The target is an HTH marR-type domain-containing protein from Bacillales: MQQTSIFKLIHAIEFMNNENIKRFTKAFPYPLGISPILVLGELQTKGPQKQVELAETVGYTKGAMTSIASKLVNLGLVERLYDENDHRTIRLNITAEGEKALIIAHEIGKKVFMELFEVLSEEEINQYLRIQEKLVNGIQSRK

The starting binder is a nanobody, numbered sequentially along its chain: EVQLVESGGGLVQAGGSLRLSCVASGISSGLEFMAWYRQPPGNERDWVATIVGENTLYADSVKGRFTVSRDNAKNTLYLQMNSLEPEDTATYYCWDFEDEIWGQGTLVTVSS

The predicted pose of the binder on its target:
Amino acid sequence: MQQTSIFKLIHAIEFMNNENIKRFTKAFPYPLGISPILVLGELQTKGPQKQVELAETVGYTKGAMTSIASKLVNLGLVERLYDENDHRTIRLNITAEGEKALIIAHEIGKKVFMELFEVLSEEEINQYLRIQEKLVNGIQSRK
Amino acid sequence: EVQLVESGGGLVQAGGSLRLSCVASGISSGLEFMAWYRQPPGNERDWVATIVGENTLYADSVKGRFTVSRDNAKNTLYLQMNSLEPEDTATYYCWDFEDEIWGQGTLVTVSS
């Protein structure tokens, strides 16, 4: 009984996530998944960073970060900055176009989530928030 | 009833300009999140430009040459196309995010 309900919750969460990703991808003009967008956000927030530092911060392998960086540079959303005295030191920096892309990605995400929650009353949203906080606290308590 | 109607296409020489219009009726959120796409003959539909609130974004192939704008009083989205090239030949469509609808398209032909 309890396992059946948890399976239904898992499937519902997966369905909602997949639908949100589909809507986001349809609206966002760049062929970028979540990982490159998170990288853009980190660069916007903290400024230019070495590729290795960025990989550690967002939790990606060196190879995955190299791939993401190349894609973002090819799209003009990120630029590589070279140290004048050590050309082996490369920092990634978000461009003006990258900042515009990030703003639009955030607006799309906001609209997608707001539409998802339209079927809920304020009371239901508050109940859902309390449930989510309980799960988050559970995760944090296991540390 | 939501409808998008594009107009302003036509034949133009390379280096010329055109202004496309997309008139929206029955749209639920106004022109807050709109985009332009184009479909070259025999090819897939390609993204051209997006406008969300006050923010605009352009494909690299049109950056600096095309400008999207809107007139909320007329429920009209515009695409100003300057310095046109033969590669810009396509049917141009506007797209509304909120209602997920397309217009019928307007053909732009750029001759060399």

The site is mostly helical. One stretch of the target supplies R23, K26 and A27, followed by the loop residues P29 and Y30. Another runs from E97 to E115, with nonpolar A101, I103, I104 and I108 set among charged E97, K100, E107, K111 and E115.

The nanobody meets this surface with F33 from CDR1, with V52, N55 and L57 from CDR2, and with W95, F97, E98 and E100 from CDR3. Its framework adds W47, against the target's P29, and K63, in a salt bridge with the target's E97.

All structures and outcomes here are computed, so each change in binding is predicted, not measured.

## Tyrosine at 55

What happens when CDR2 trades a small amide for an aromatic ring, N55->Y? The mutant is disfavored by the calculation. The asparagine rests against the target's I103, which might seem a good partner for a ring. With tyrosine, however, the complex cannot be placed with confidence, so there are no new contacts to interpret. The ring may be too bulky, or the loop may depend on asparagine for its shape.

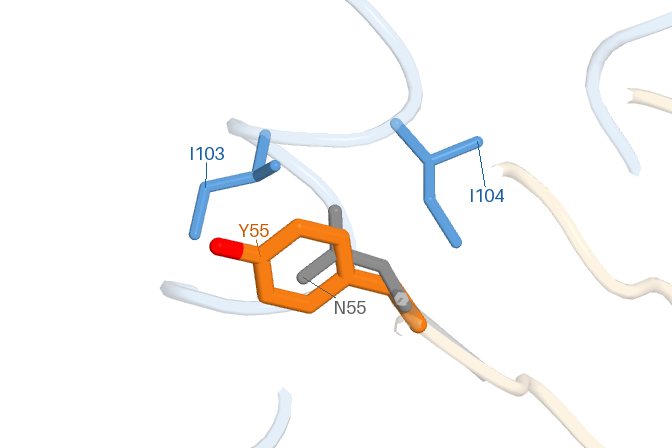
N55->Y beside the target's I103 and I104, with the old side chain in gray, the new one in orange and target residues in blue. The close-ups each come from a single predicted structure, whose polar contacts are dashed; the description keeps to bonds found in a majority of the models.

## Phenylalanine at 57

How does a ring fare further along CDR2, with L57->F? Computed binding goes down. The leucine nestles among the target's Y30, K100, A101 and I104, touching both stretches of the site at once. The mutant yields no reliable arrangement of the two proteins. Both side chains are hydrophobic, so shape is the likelier issue: a flat, rigid ring may not fit where a branched chain does.

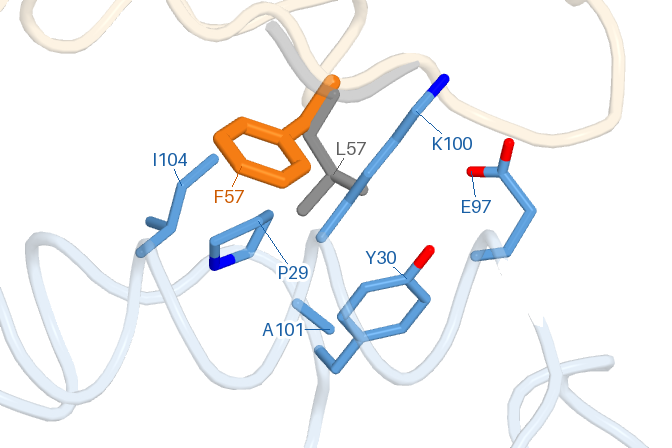
L57->F laid onto the earlier design's pose, with the target's P29, Y30, E97, K100, A101 and I104.

## Isoleucine at 97

And if CDR3 gives up a ring, through F97->I? This mutant comes out ahead in the prediction and becomes the working design. The phenylalanine lies against the target's R23, A27 and K111, and hydrogen-bonds to R23 through the backbone. Isoleucine keeps only the contact with A27.

New packing appears elsewhere, though: the binder's F33 reaches the target's E107, N55 meets I104, and E98 lies against K111. Perhaps the smaller side chain lets its neighbors settle more closely on the helix. A substitution has to be judged across the whole interface.

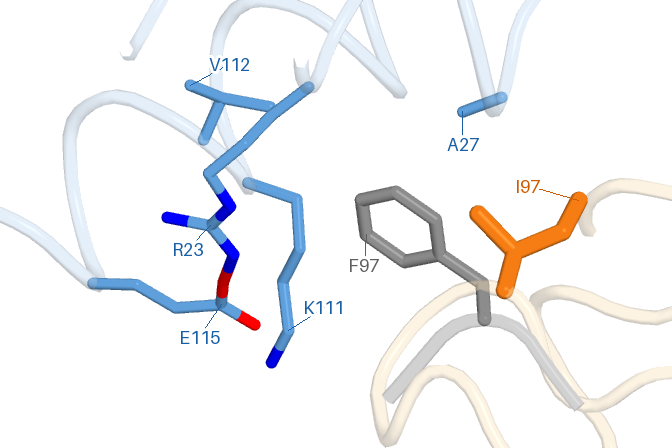
F97->I with the target's R23, A27, K111, V112 and E115.

## Isoleucine at 55

The binder's N55 now touches the target's I104, so what does a hydrocarbon side chain do there, N55->I? The calculation disfavors it heavily. The modelled complex becomes too uncertain to say what the isoleucine touches. Isoleucine is much smaller than tyrosine, so ring bulk cannot account for both results. What the two mutants share is the loss of asparagine, which is polar and readily adopts the backbone angles found in tight turns.

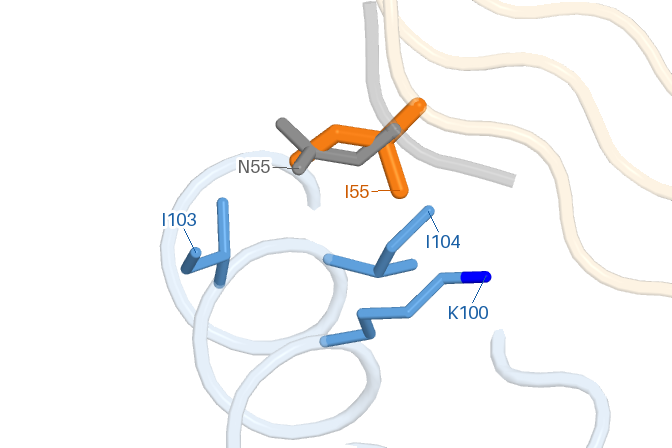
N55->I with the target's K100, I103 and I104.

## Asparagine at 33

What follows from putting a polar side chain into CDR1, F33->N? Computed binding falls steeply. In the working design the phenylalanine covers the target's I108 and lies against E107 and K111, whose side chains offer hydrocarbon stems beneath their charged tips. No trustworthy docking emerges with asparagine. A short amide is presumably a poor substitute for a broad nonpolar face on this patch.

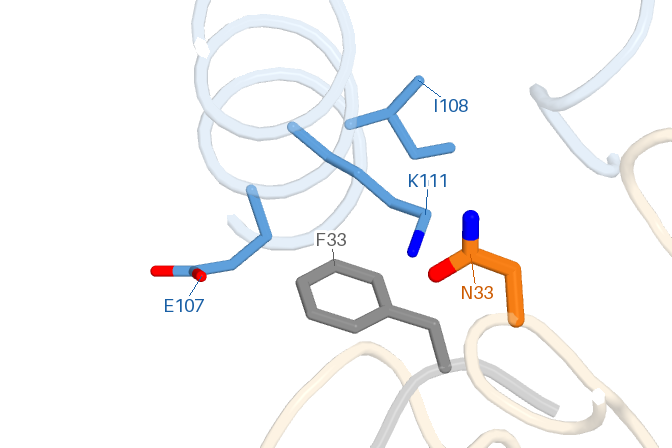
F33->N with the target's E107, I108 and K111.

## Serine at 33

What does a still smaller residue do, F33->S? It too comes out behind in the prediction, though by less than asparagine. Here the contacts can be read: serine still touches the target's K111 but reaches neither E107 nor I108. That supports the idea that the ring matters for the surface it covers. The contacts do not explain why serine costs less than asparagine.

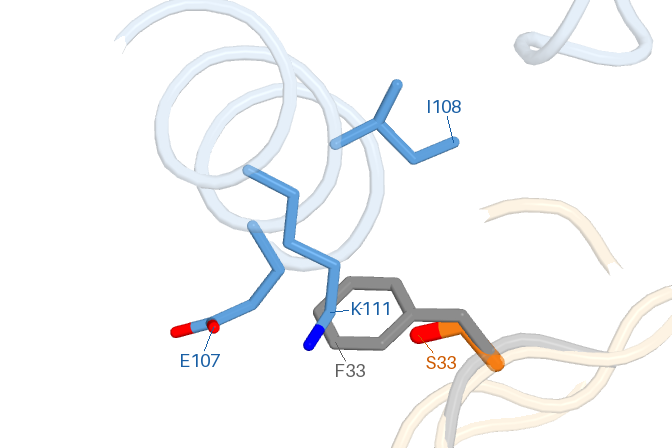
F33->S with the target's E107, I108 and K111.

## Lysine at 52

The binder's V52 in CDR2 sits next to the target's acidic E107, so what comes of V52->K? The mutant lands far behind in the prediction. The valine packs against I104 as well as E107, and with lysine the binding geometry is left unresolved. A salt bridge is conceivable on paper, but it requires room for a long side chain and a suitable place for its charge. This position probably offers too little space.

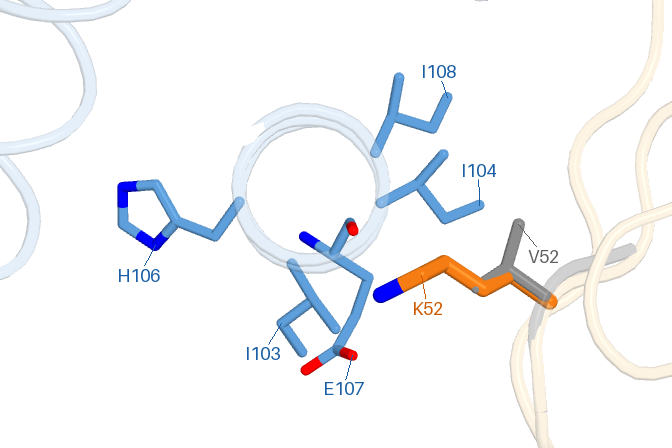
V52->K superposed on the earlier design's pose, with the target's I103, I104, H106, E107 and I108.

## Leucine at 55

Leucine branches at the same carbon as asparagine, so how does N55->L compare? It is strongly disfavored by the calculation. Again a dependable model of the complex is lacking, where asparagine had a defined place against the target's I104. Tyrosine, isoleucine and leucine differ in shape, yet each is more hydrophobic than asparagine and each loses ground. The amide, or the loop conformation it permits, seems more valuable than extra nonpolar surface.

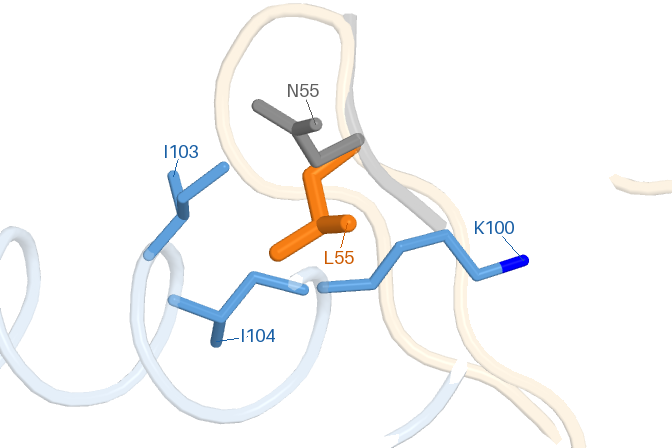
N55->L laid onto the earlier design's pose, with the target's K100, I103 and I104.

## Leucine at 52

What about adding a single carbon and no charge, V52->L? Computed binding drops sharply. The valine's fit against the target's I104 and E107 gives way to a complex that cannot be modelled with any assurance. Since leucine is neutral, charge cannot be the common cause with lysine. Both are longer than valine and lack its branch next to the backbone, which suggests a tight space suited to a compact residue.

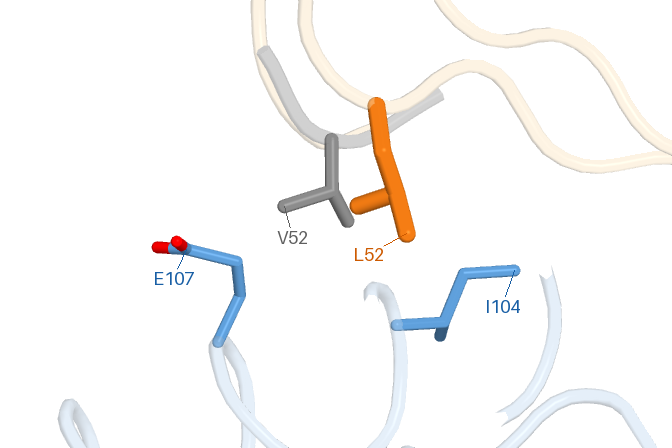
V52->L with the target's I104 and E107.

## Tyrosine at 33

Suppose the CDR1 ring stays and gains a hydroxyl: what does F33->Y do? The prediction puts it behind the working design. Tyrosine keeps the contacts with the target's E107 and K111 but loses I108, perhaps because the ring shifts to accommodate its polar tip. Serine also loses I108, so reaching that isoleucine looks like an important part of what phenylalanine provides.

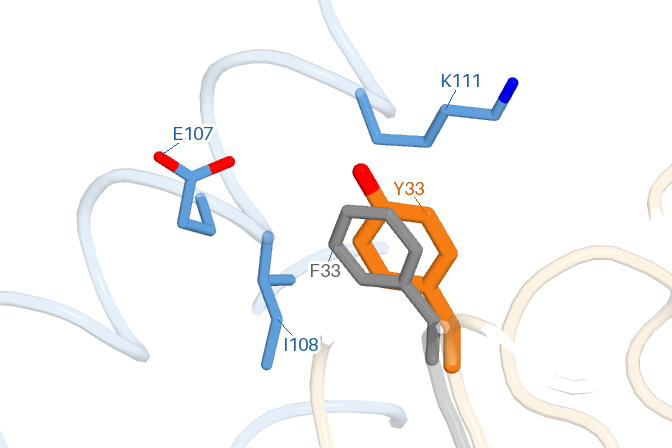
F33->Y with the target's E107, I108 and K111.

## Methionine at 57

How does a flexible hydrophobic chain serve in CDR2, with L57->M? The calculation disfavors it. Methionine retains the target's Y30, A101 and I104, and exchanges K100 for P29. So similar a set of contacts does not explain the result by itself. Together with the phenylalanine mutant, it suggests that leucine's branched shape fills this recess better than either a ring or an unbranched chain.

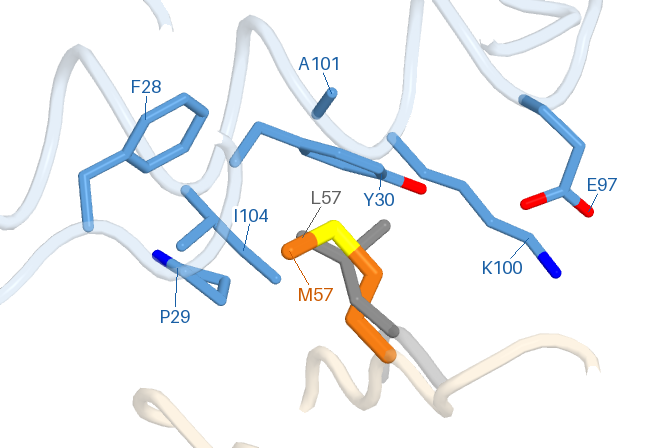
L57->M with the target's F28, P29, Y30, E97, K100, A101 and I104.

## Asparagine at 53

What happens when a CDR2 glycine acquires a side chain, G53->N? Computed binding goes up, and the substitution joins I97 in the working design. The glycine has no consistent contact with the target, whereas asparagine forms a hydrogen bond to the target's E107. An amide is a natural donor for a carboxylate. The likely advantage is that it adds a polar interaction from an unused position, leaving the neighboring valine in place.

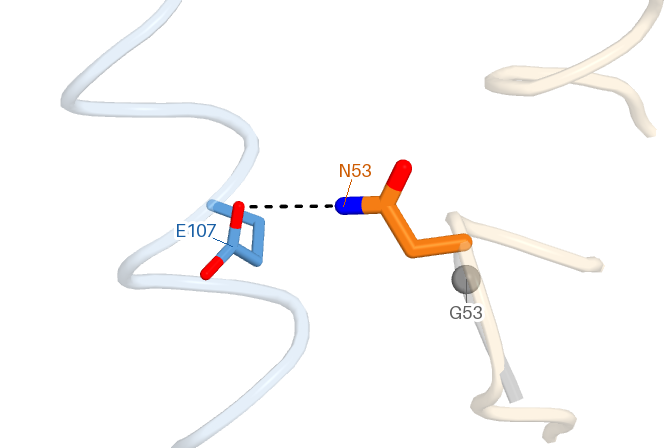
G53->N with the target's E107.

## Tyrosine at 98

What does the prediction make of replacing a CDR3 charge with a ring, E98->Y? Computed binding is essentially unchanged, and the working design keeps its glutamate. That glutamate both lies along the target's K111 and forms a salt bridge with it. Tyrosine gives up the bridge, keeps the packing and extends to the target's E115. Either the added surface offsets the loss, or the bridge contributes little to begin with.

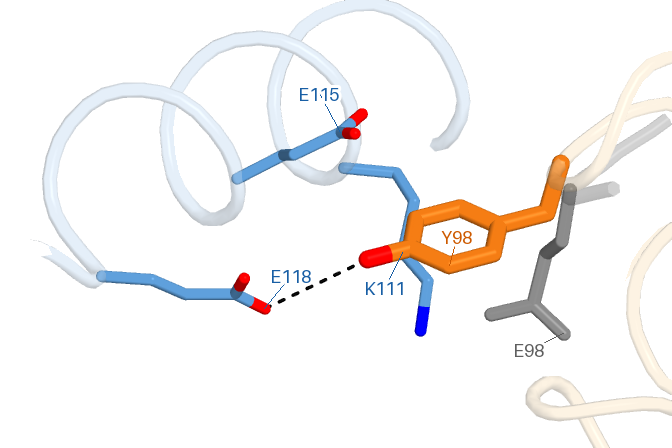
E98->Y with the target's K111, E115 and E118.

## Glutamate at 50

What if a charge is introduced at the start of CDR2, T50->E? The mutant is disfavored by the calculation. The threonine only grazes the target's P29. Glutamate forms a hydrogen bond to the target's S70 and a salt bridge with R80, but these lie outside the original site, and the nanobody is now docked differently. The new bonds therefore belong to another arrangement, possibly because the original one has no comfortable place for a carboxylate.

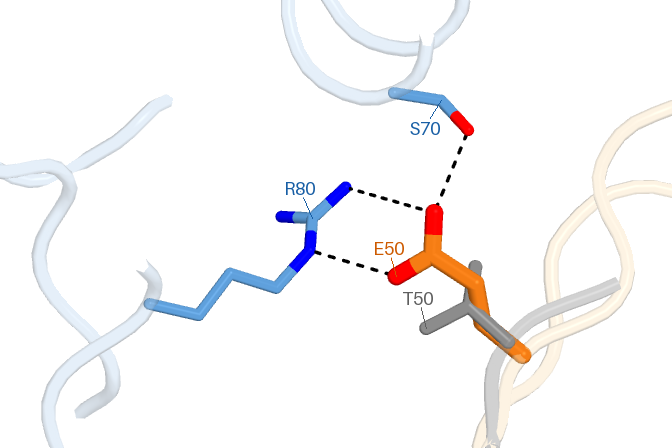
T50->E with the earlier binder laid onto the new pose, showing the target's S70 and R80.

## Isoleucine at 98

How does a branched hydrocarbon do in place of the CDR3 glutamate, E98->I? It is favored by the calculation and is carried into the working design. The salt bridge with the target's K111 disappears, but packing against that lysine remains, and residue 98 gains a backbone hydrogen bond to the target's R23. Elsewhere, the binder's V52 now reaches the target's I108, while its D99 comes near the target's E115, a pairing of like charges.

As with tyrosine, the salt bridge proves dispensable. Isoleucine may do better because it positions the loop for the backbone bond, with the gains outweighing any repulsion.

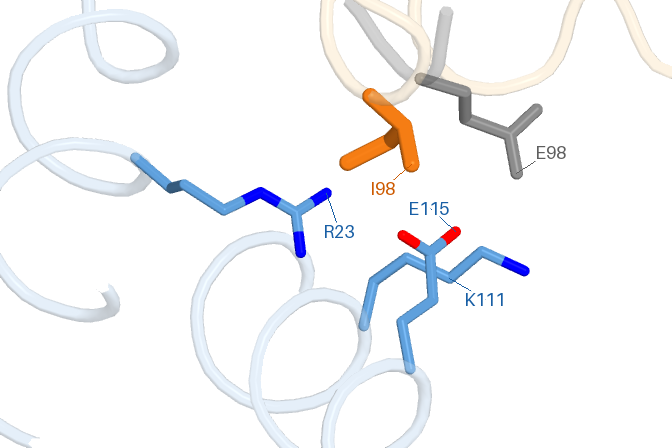
E98->I with the target's R23, K111 and E115.

## The resulting nanobody

The best design carries F97->I, G53->N and E98->I. It comes out far ahead of the starting nanobody in the prediction, and its interface is modelled with confidence.

Its sequence is: EVQLVESGGGLVQAGGSLRLSCVASGISSGLEFMAWYRQPPGNERDWVATIVNENTLYADSVKGRFTVSRDNAKNTLYLQMNSLEPEDTATYYCWDIIDEIWGQGTLVTVSS

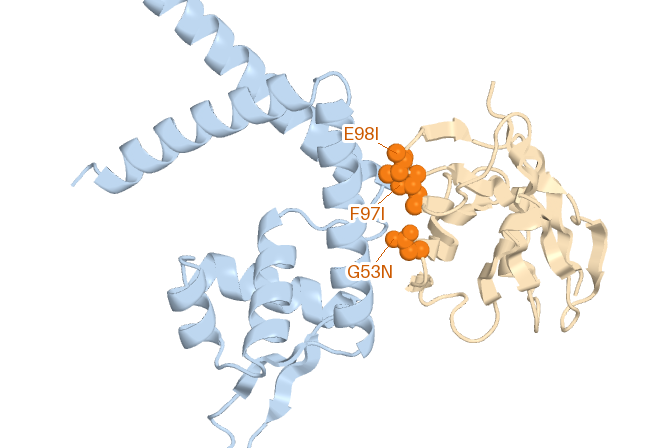
The whole final complex, with the target in pale blue, the binder in pale orange and the side chains that differ from the start as orange spheres.

## What this target wants

The predictions favor a closely fitted nonpolar core on the binder: phenylalanine at 33 over the target's I108, compact valine at 52 against I104 and I108, and leucine at 57 among Y30, K100, A101 and I104. Beside this core they favor asparagine at 53, to hydrogen-bond with the target's E107, and asparagine at 55. In CDR3 they favor isoleucine at both 97 and 98, against the target's A27 and K111 respectively.

The binder's W47 and W95 supply further packing, and its K63 and E100 form salt bridges with the target's E97 and K26, although none of these binder positions is tested by substitution.

The calculations argue against small polar residues or tyrosine at 33, longer side chains at 52, hydrophobic replacements at 55, phenylalanine or methionine at 57, and glutamate at 50. On this charged surface, they favor a good fit and a well-placed hydrogen bond over simply adding bulk or opposite charge.